Substitutions in a minibinder against a glyoxalase-like domain-containing protein

The target was a glyoxalase-like domain-containing protein from Actinomycetes.

Target sequence: MTHRPFATYVTGTTDEYRLDVVNDPEVDTPQTVVYFTARDIDAACRQAQRLLDAVDGPADRFGELYVHDGDGTALYCDTIHLPA

Starting minibinder sequence: FSARFRRALLEALRERYGRRTAFDWPAIRELLRRHVAENGPPESVEEAIAYLERAAERGEARVVRLQ

A model of the two together, with the target as the first chain:
Amino acid sequence: MTHRPFATYVTGTTDEYRLDVVNDPEVDTPQTVVYFTARDIDAACRQAQRLLDAVDGPADRFGELYVHDGDGTALYCDTIHLPA
Amino acid sequence: FSARFRRALLEALRERYGRRTAFDWPAIRELLRRHVAENGPPESVEEAIAYLERAAERGEARVVRLQ
Repeated sequence: MTHRPFATYVTGTTDEYRLDVVNDPEVDTPQTVVYFTARDIDAACRQAQRLLDAVDGPADRFGELYVHDGDGTALYCDTIHLPA
Repeated sequence: FSARFRRALLEALRERYGRRTAFDWPAIRELLRRHVAENGPPESVEEAIAYLERAAERGEARVVRLQ
């Protein structure tokens, strides 16, 4: 095993999350960007799923969930998919 | 880089490192852009991951684990 995930992201009392909704997989820029807050990553994923479901767009759209660390750097957390 | 490539790469990294690992995509993107400038575009997600893992061993990239 050569992987060393050594850093731990420590958040404050309320984390700011960003959902980037991608309609066109050939374009780097998301079609919709939604900011929201959540108490933890699991809650953030549930909210991101609801938002992705609600946004108008093609059936193959997907979301990318980011969390902002203490200096505003957006860290990728997960990809959000529409239900099968 | 296309969103399709980003998605494939980030999903592969998450699978390799687990659910509680966050990735600094802007930093990863910068490292990959340097690779492209020096060596040409990676031909696969696996090639890109290998490059990123070598960069991490040299201390040039960080993987952030969520609590």

All structures and outcomes here were predicted by computation and judged at the binding interface, not measured.

The F1L/R6N/E11S/V63L candidate, modelled in complex with the target, was seemingly no different as a binder from the starting design, which remained the reference. Binder R6 had formed salt bridges with target D28 and E64, and E11 had touched target T79 and H81; the shorter replacements held neither site. The pose shifted, and binder A3 and R4 lost their backbone hydrogen bonds to target P25. L63, however, gained backbone bonds with target F6 and T8, which may have offset the losses.

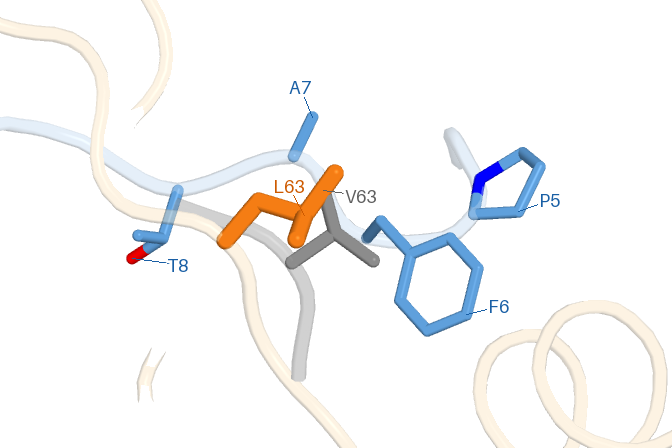
V63L beside target P5, F6, A7 and T8, with the old side chain gray, the new one orange and target residues blue. In every panel, a dashed line is a polar contact in that particular model; some don't hold up in repeat predictions, and the text doesn't count them.

The R65H candidate looked, in prediction, like neither a better nor a worse binder than the reference. In the binder's C-terminal loop, arginine had only grazed target T8, whereas histidine rested against target Y9. That ring contact apparently added little, and the substitution was not kept.

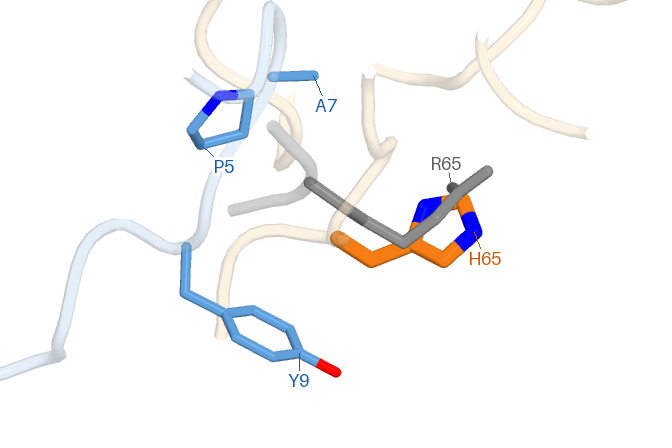
R65H with target P5, A7 and Y9.

For R6T/L10V/E11A, predicted binding to the target was lower. Each substitution shortened a contacting side chain on the binder's first helix: R6 had paired with target D28 and E64, L10 had lain against target Y76, and E11 had reached target T79 and H81. The candidate could not be placed reliably, so its new contacts were unknown, and it was discarded.

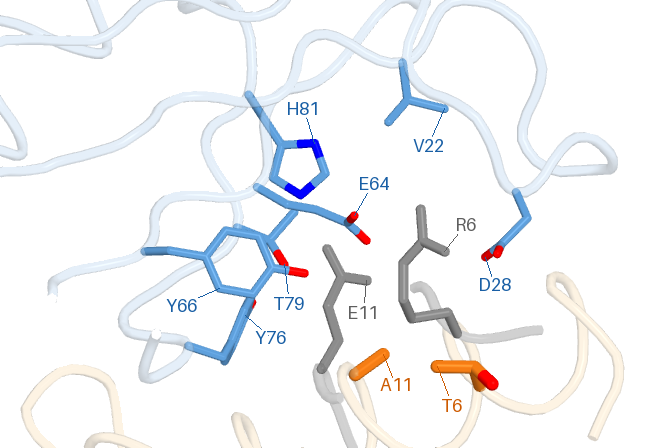
R6T and E11A with target D28, E64, Y76, T79 and H81.

Modelled with the target, E57D seemed to bind no differently and was not carried forward. The substitution shortened an acidic side chain on the binder's third helix, and neither version made a lasting contact with the target.

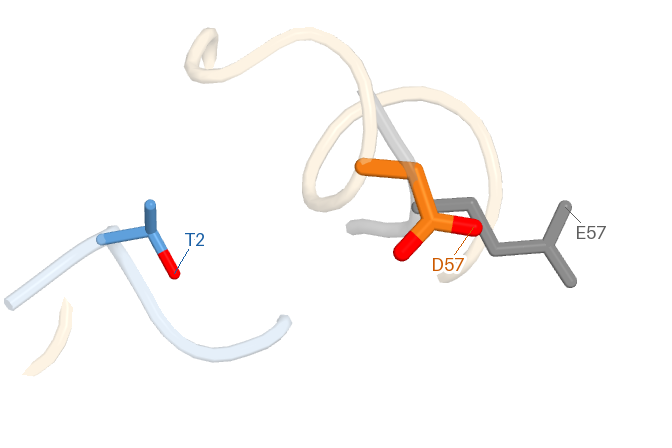
E57D with target T2.

The A3V/R6S/R14H candidate looked like a worse binder than the reference in prediction and was dropped. On the first helix, A3 had sat against target P25, while R6 and R14 had formed salt bridges with target D28/E64 and D78, respectively. Serine and a mostly neutral histidine would be poorer partners for those carboxylates, but no dependable pose emerged to test that explanation.

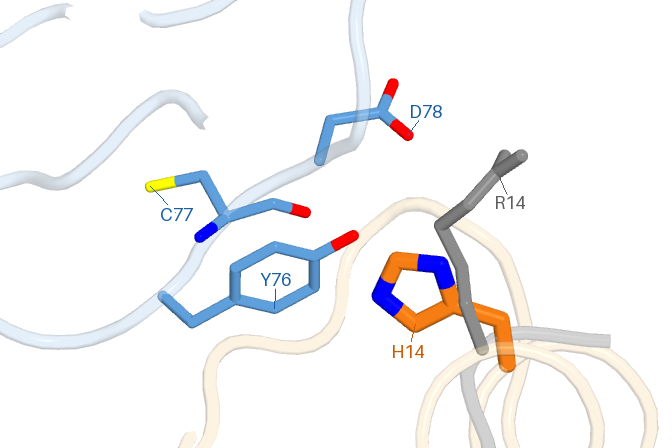
R14H with target Y76, C77 and D78.

For R20L/R65I, computed binding was steady, and the reference stood. Leucine at binder loop position 20 gave up the salt bridge to target D42. Isoleucine at 65 replaced a glancing contact with packing against target A7 and T8, and binder A56 met target F6. The loss and the gains may have cancelled.

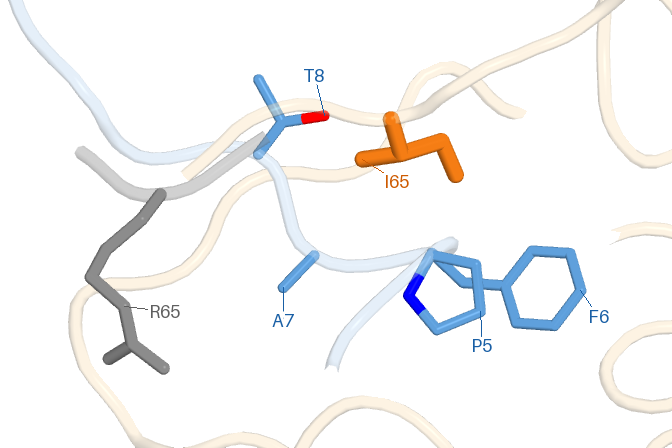
R65I with target P5, F6, A7 and T8, the old binder overlaid on the new pose.

The R62E candidate, modelled in the complex, was seemingly a stronger binder and became the reference. In the C-terminal loop, R62 had made no stable contact, whereas E62 formed a backbone hydrogen bond with target F6. Nearby, binder V64 gained packing against target P5, and L66 against target T8. Because the new bond joined main chains, glutamate probably helped by changing how the loop lay, rather than by pairing its charge with the target.

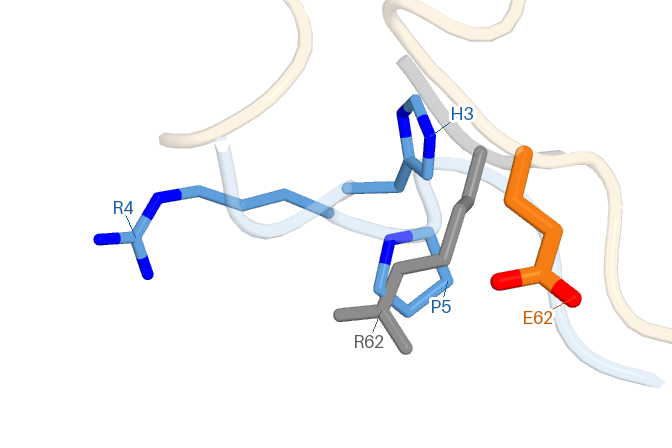
R62E with target H3, R4 and P5.

S2N looked neither better nor worse than the new reference in predicted binding and was not retained. Serine and asparagine, both small and polar, lay against target E26 from the binder's N-terminal loop. Elsewhere, binder R7 gained a hydrogen bond to target H81, while V64 lost its backbone bond to target Y9.

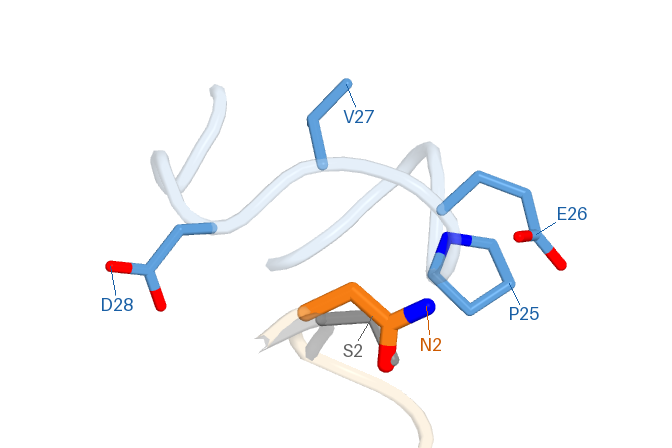
S2N with target P25, E26, V27 and D28.

For R7Y/R14H/V64D/R65F, expected binding was lower, and the reference held. Y7 kept the contact with target T79 but traded target F62 for H81. H14 still touched target D78, without the salt bridge. V64 had packed against target P5 and made backbone bonds with A7, T8 and Y9, all of which aspartate lost. Binder position 65 moved from target Y9 to H3, and E62 lost its bond to target F6. Either the loosened loop or the missing charge pair could have been responsible.

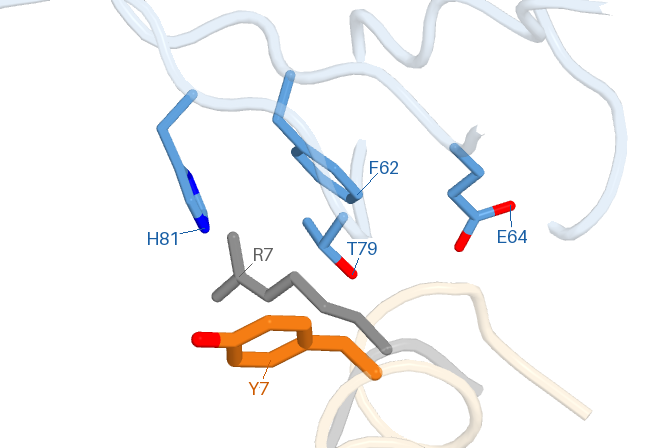
R7Y with target F62, E64, T79 and H81.

The modelled P26D/V64P candidate was seemingly no different as a binder and was set aside. D26, on the second helix, only brushed target R4. Proline, which has no backbone amide hydrogen to donate, lost position 64's bonds to target A7, T8 and Y9 but packed against A7. Binder R14 gained contact with target Y76, and L66 left target T8. The contacts did not explain why losing those bonds cost so little.

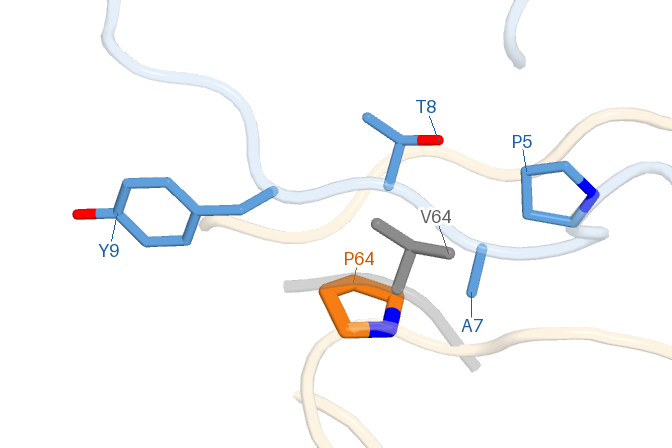
V64P with target P5, A7, T8 and Y9.

R6N/R20W/E62Y was predicted to be a worse binder than the reference and was rejected. W20 kept the backbone bond to target V10 and moved its packing from target Y9 to I41 and D42. Y62 kept the bond to target F6 and added contact with target H3 and P5. N6, however, scarcely reached target D28 and lost the salt bridges to D28 and E64, which may have outweighed the new aromatic packing.

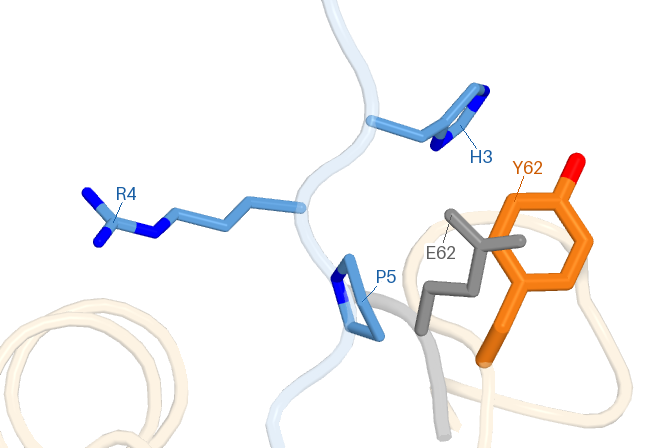
E62Y with target H3, R4 and P5.

For R6H/L31F/E62Q, computed binding was lower, leaving the reference unchanged. F31, on the second helix, leaned on target H3 and R4, where leucine had just grazed target F6. Q62 preserved the backbone bond to F6 and touched target P5. H6 lost arginine's salt bridges and its hydrogen bond to the backbone of target D28. Position 6 was again a plausible cause, though it had not been changed alone.

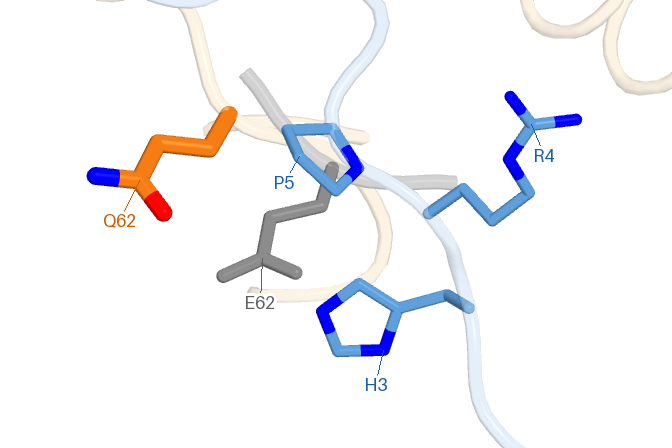
E62Q with target H3, R4 and P5.

The S2N/L9V/A22L candidate, modelled with the target, appeared to be a stronger binder and became the reference. At binder loop position 22, alanine had touched target L75 and bonded to the backbone of target T8; leucine gave up that bond but covered both L75 and C77. N2 reached target V27 as well as E26, and V9 stayed off the interface. Hydrogen bonds from binder E11 to target T79 and from R20 to target V10 disappeared. Since S2N alone had been neutral, leucine's larger nonpolar contact was a likely contributor, although an indirect effect of L9V remained possible.

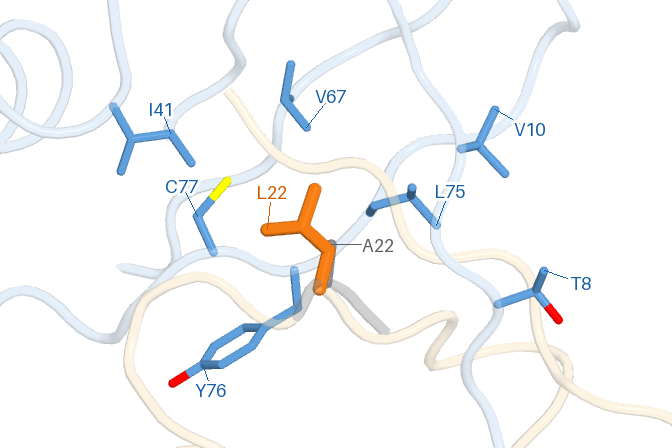
A22L with target T8, V10, I41, V67, L75 and C77.

In prediction, A3Y/T21D/L66R looked like a worse binder than the reference and was not kept. Y3 retained alanine's backbone bonds to target P25 and V27, hydrogen-bonded to target D20, and spread over target V22, D28, T29, P30 and E64. Binder R6 exchanged its bond to the D28 backbone for one to target Y66 and came close to the like charge of target R18. D21 remained marginal, and R66 lost leucine's faint contact with target Y9 and V10. The bulky tyrosine may have crowded R6 out of a better arrangement.

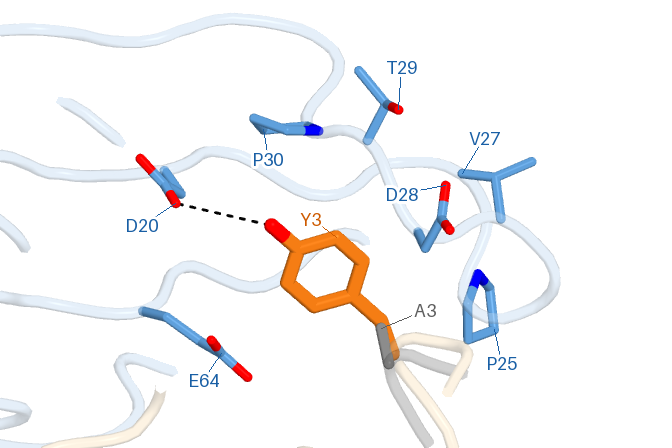
A3Y with target D20, P25, V27, D28, P30 and E64.

For L13F/L22F/Q67F, predicted binding was lower, so the reference stayed. F13, on the first helix, touched target F6 as leucine had. F22 added target Y9 and V67 to its contacts with L75 and C77, and the terminal F67 moved from target I41 to V10, D69 and L75. These broader contacts did not account for the decline; the rigid rings may have fitted less comfortably.

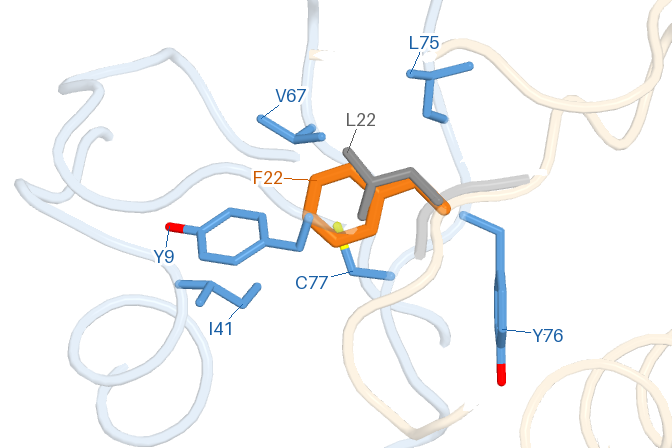
L22F with target Y9, I41, V67, L75 and C77.

Modelled in the complex, E11M/T21S/E30S/A61L was seemingly a stronger binder and became the reference. On the first helix, methionine kept the contact with target T79 and replaced glutamate's hydrogen bond to target H81 with packing. S21 hardly met the target, and S30 and L61 made no consistent contact. Binder R14, V64 and L66 gained packing against target Y76, L75 and I41, respectively, while Y17 left target F6. A flexible, uncharged side chain may suit the surface beside acidic target D78, but E11M was not tested separately.

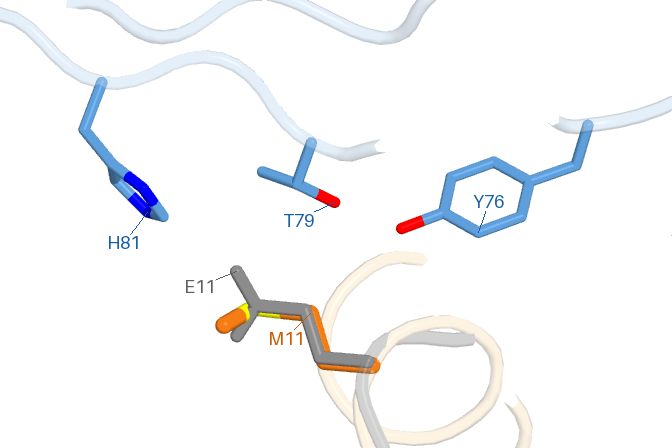
E11M with target Y76, T79 and H81.

The N2S/D24V candidate looked like a better binder than the reference in prediction and replaced it. Restoring serine at position 2 kept the contact with target E26 and dropped that with V27. Binder D24, in the loop after the first helix, had only skimmed target T73, A74 and L75, whereas valine settled against T73. Binder Y17 gained target P5, while R14 lost target Y76 and L66 lost target I41. Given the earlier neutral exchange at position 2, removing a charge beside this largely nonpolar patch seemed the likelier cause.

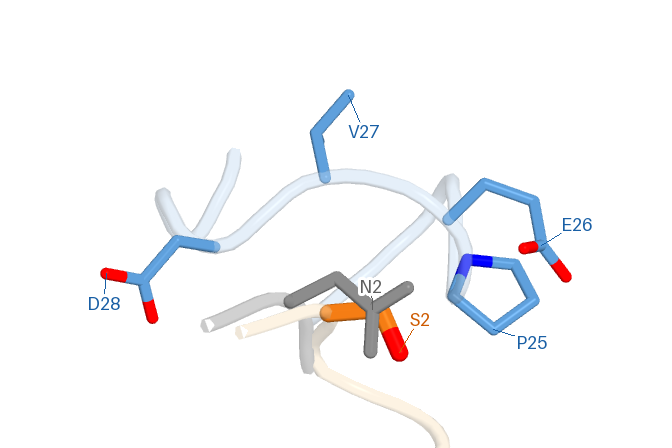
N2S with target P25, E26, V27 and D28.

That candidate was the best overall, predicted to bind far better than the starting design and with a confidently modelled interface. It carried L9V/E11M/T21S/A22L/D24V/E30S/A61L/R62E.

Final sequence: FSARFRRAVLMALRERYGRRSLFVWPAIRSLLRRHVAENGPPESVEEAIAYLERAAERGELEVVRLQ

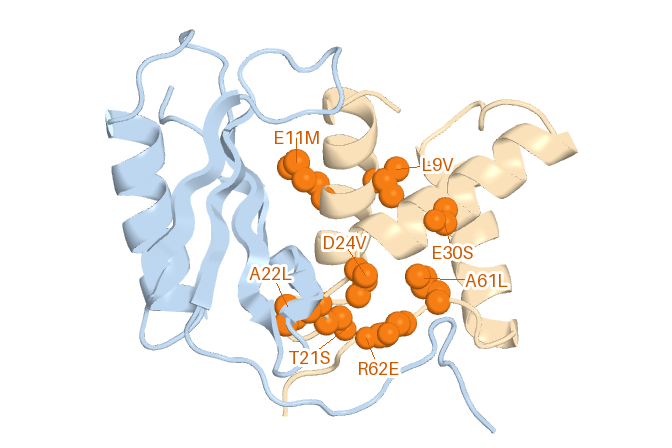
The whole final complex, with the target pale blue, the binder pale orange and side chains that differ from the start as orange spheres.

The predictions favored a first helix that met the target's acidic residues with arginines: binder R4 with target E26, R6 with target D28 and E64, and R14 with target D78. Beyond that helix, binder R19 and R29 paired with target D42 and D28. A small residue at binder position 3 lay against target P25, and nonpolar L10, M11 and L13 covered target Y76, T79/H81 and F6, respectively.

In the following loop, the predictions favored medium-sized aliphatic side chains, L22 against target L75 and C77 and V24 against target T73, on either side of F23 and its backbone bond to target Y76. Toward the C-terminus, the third helix rested on target P5 and F6, and binder V63 and R65 paired with the target backbone around A7 and Y9. Glutamate in place of arginine at 62, which ended up against target Y9, was the only gain shown by a single substitution.

The changes to avoid were less certain, because they came in groups. Every candidate that replaced binder R6 or R14 was predicted to bind worse, except one R6N candidate that shifted pose and gained backbone bonds elsewhere. Candidates with aspartate at binder position 64, or an aromatic ring at 3 or 22, also fell behind. Overall, the predictions favored intact charge pairs and modest nonpolar additions over bulky side chains that simply touched more of the target.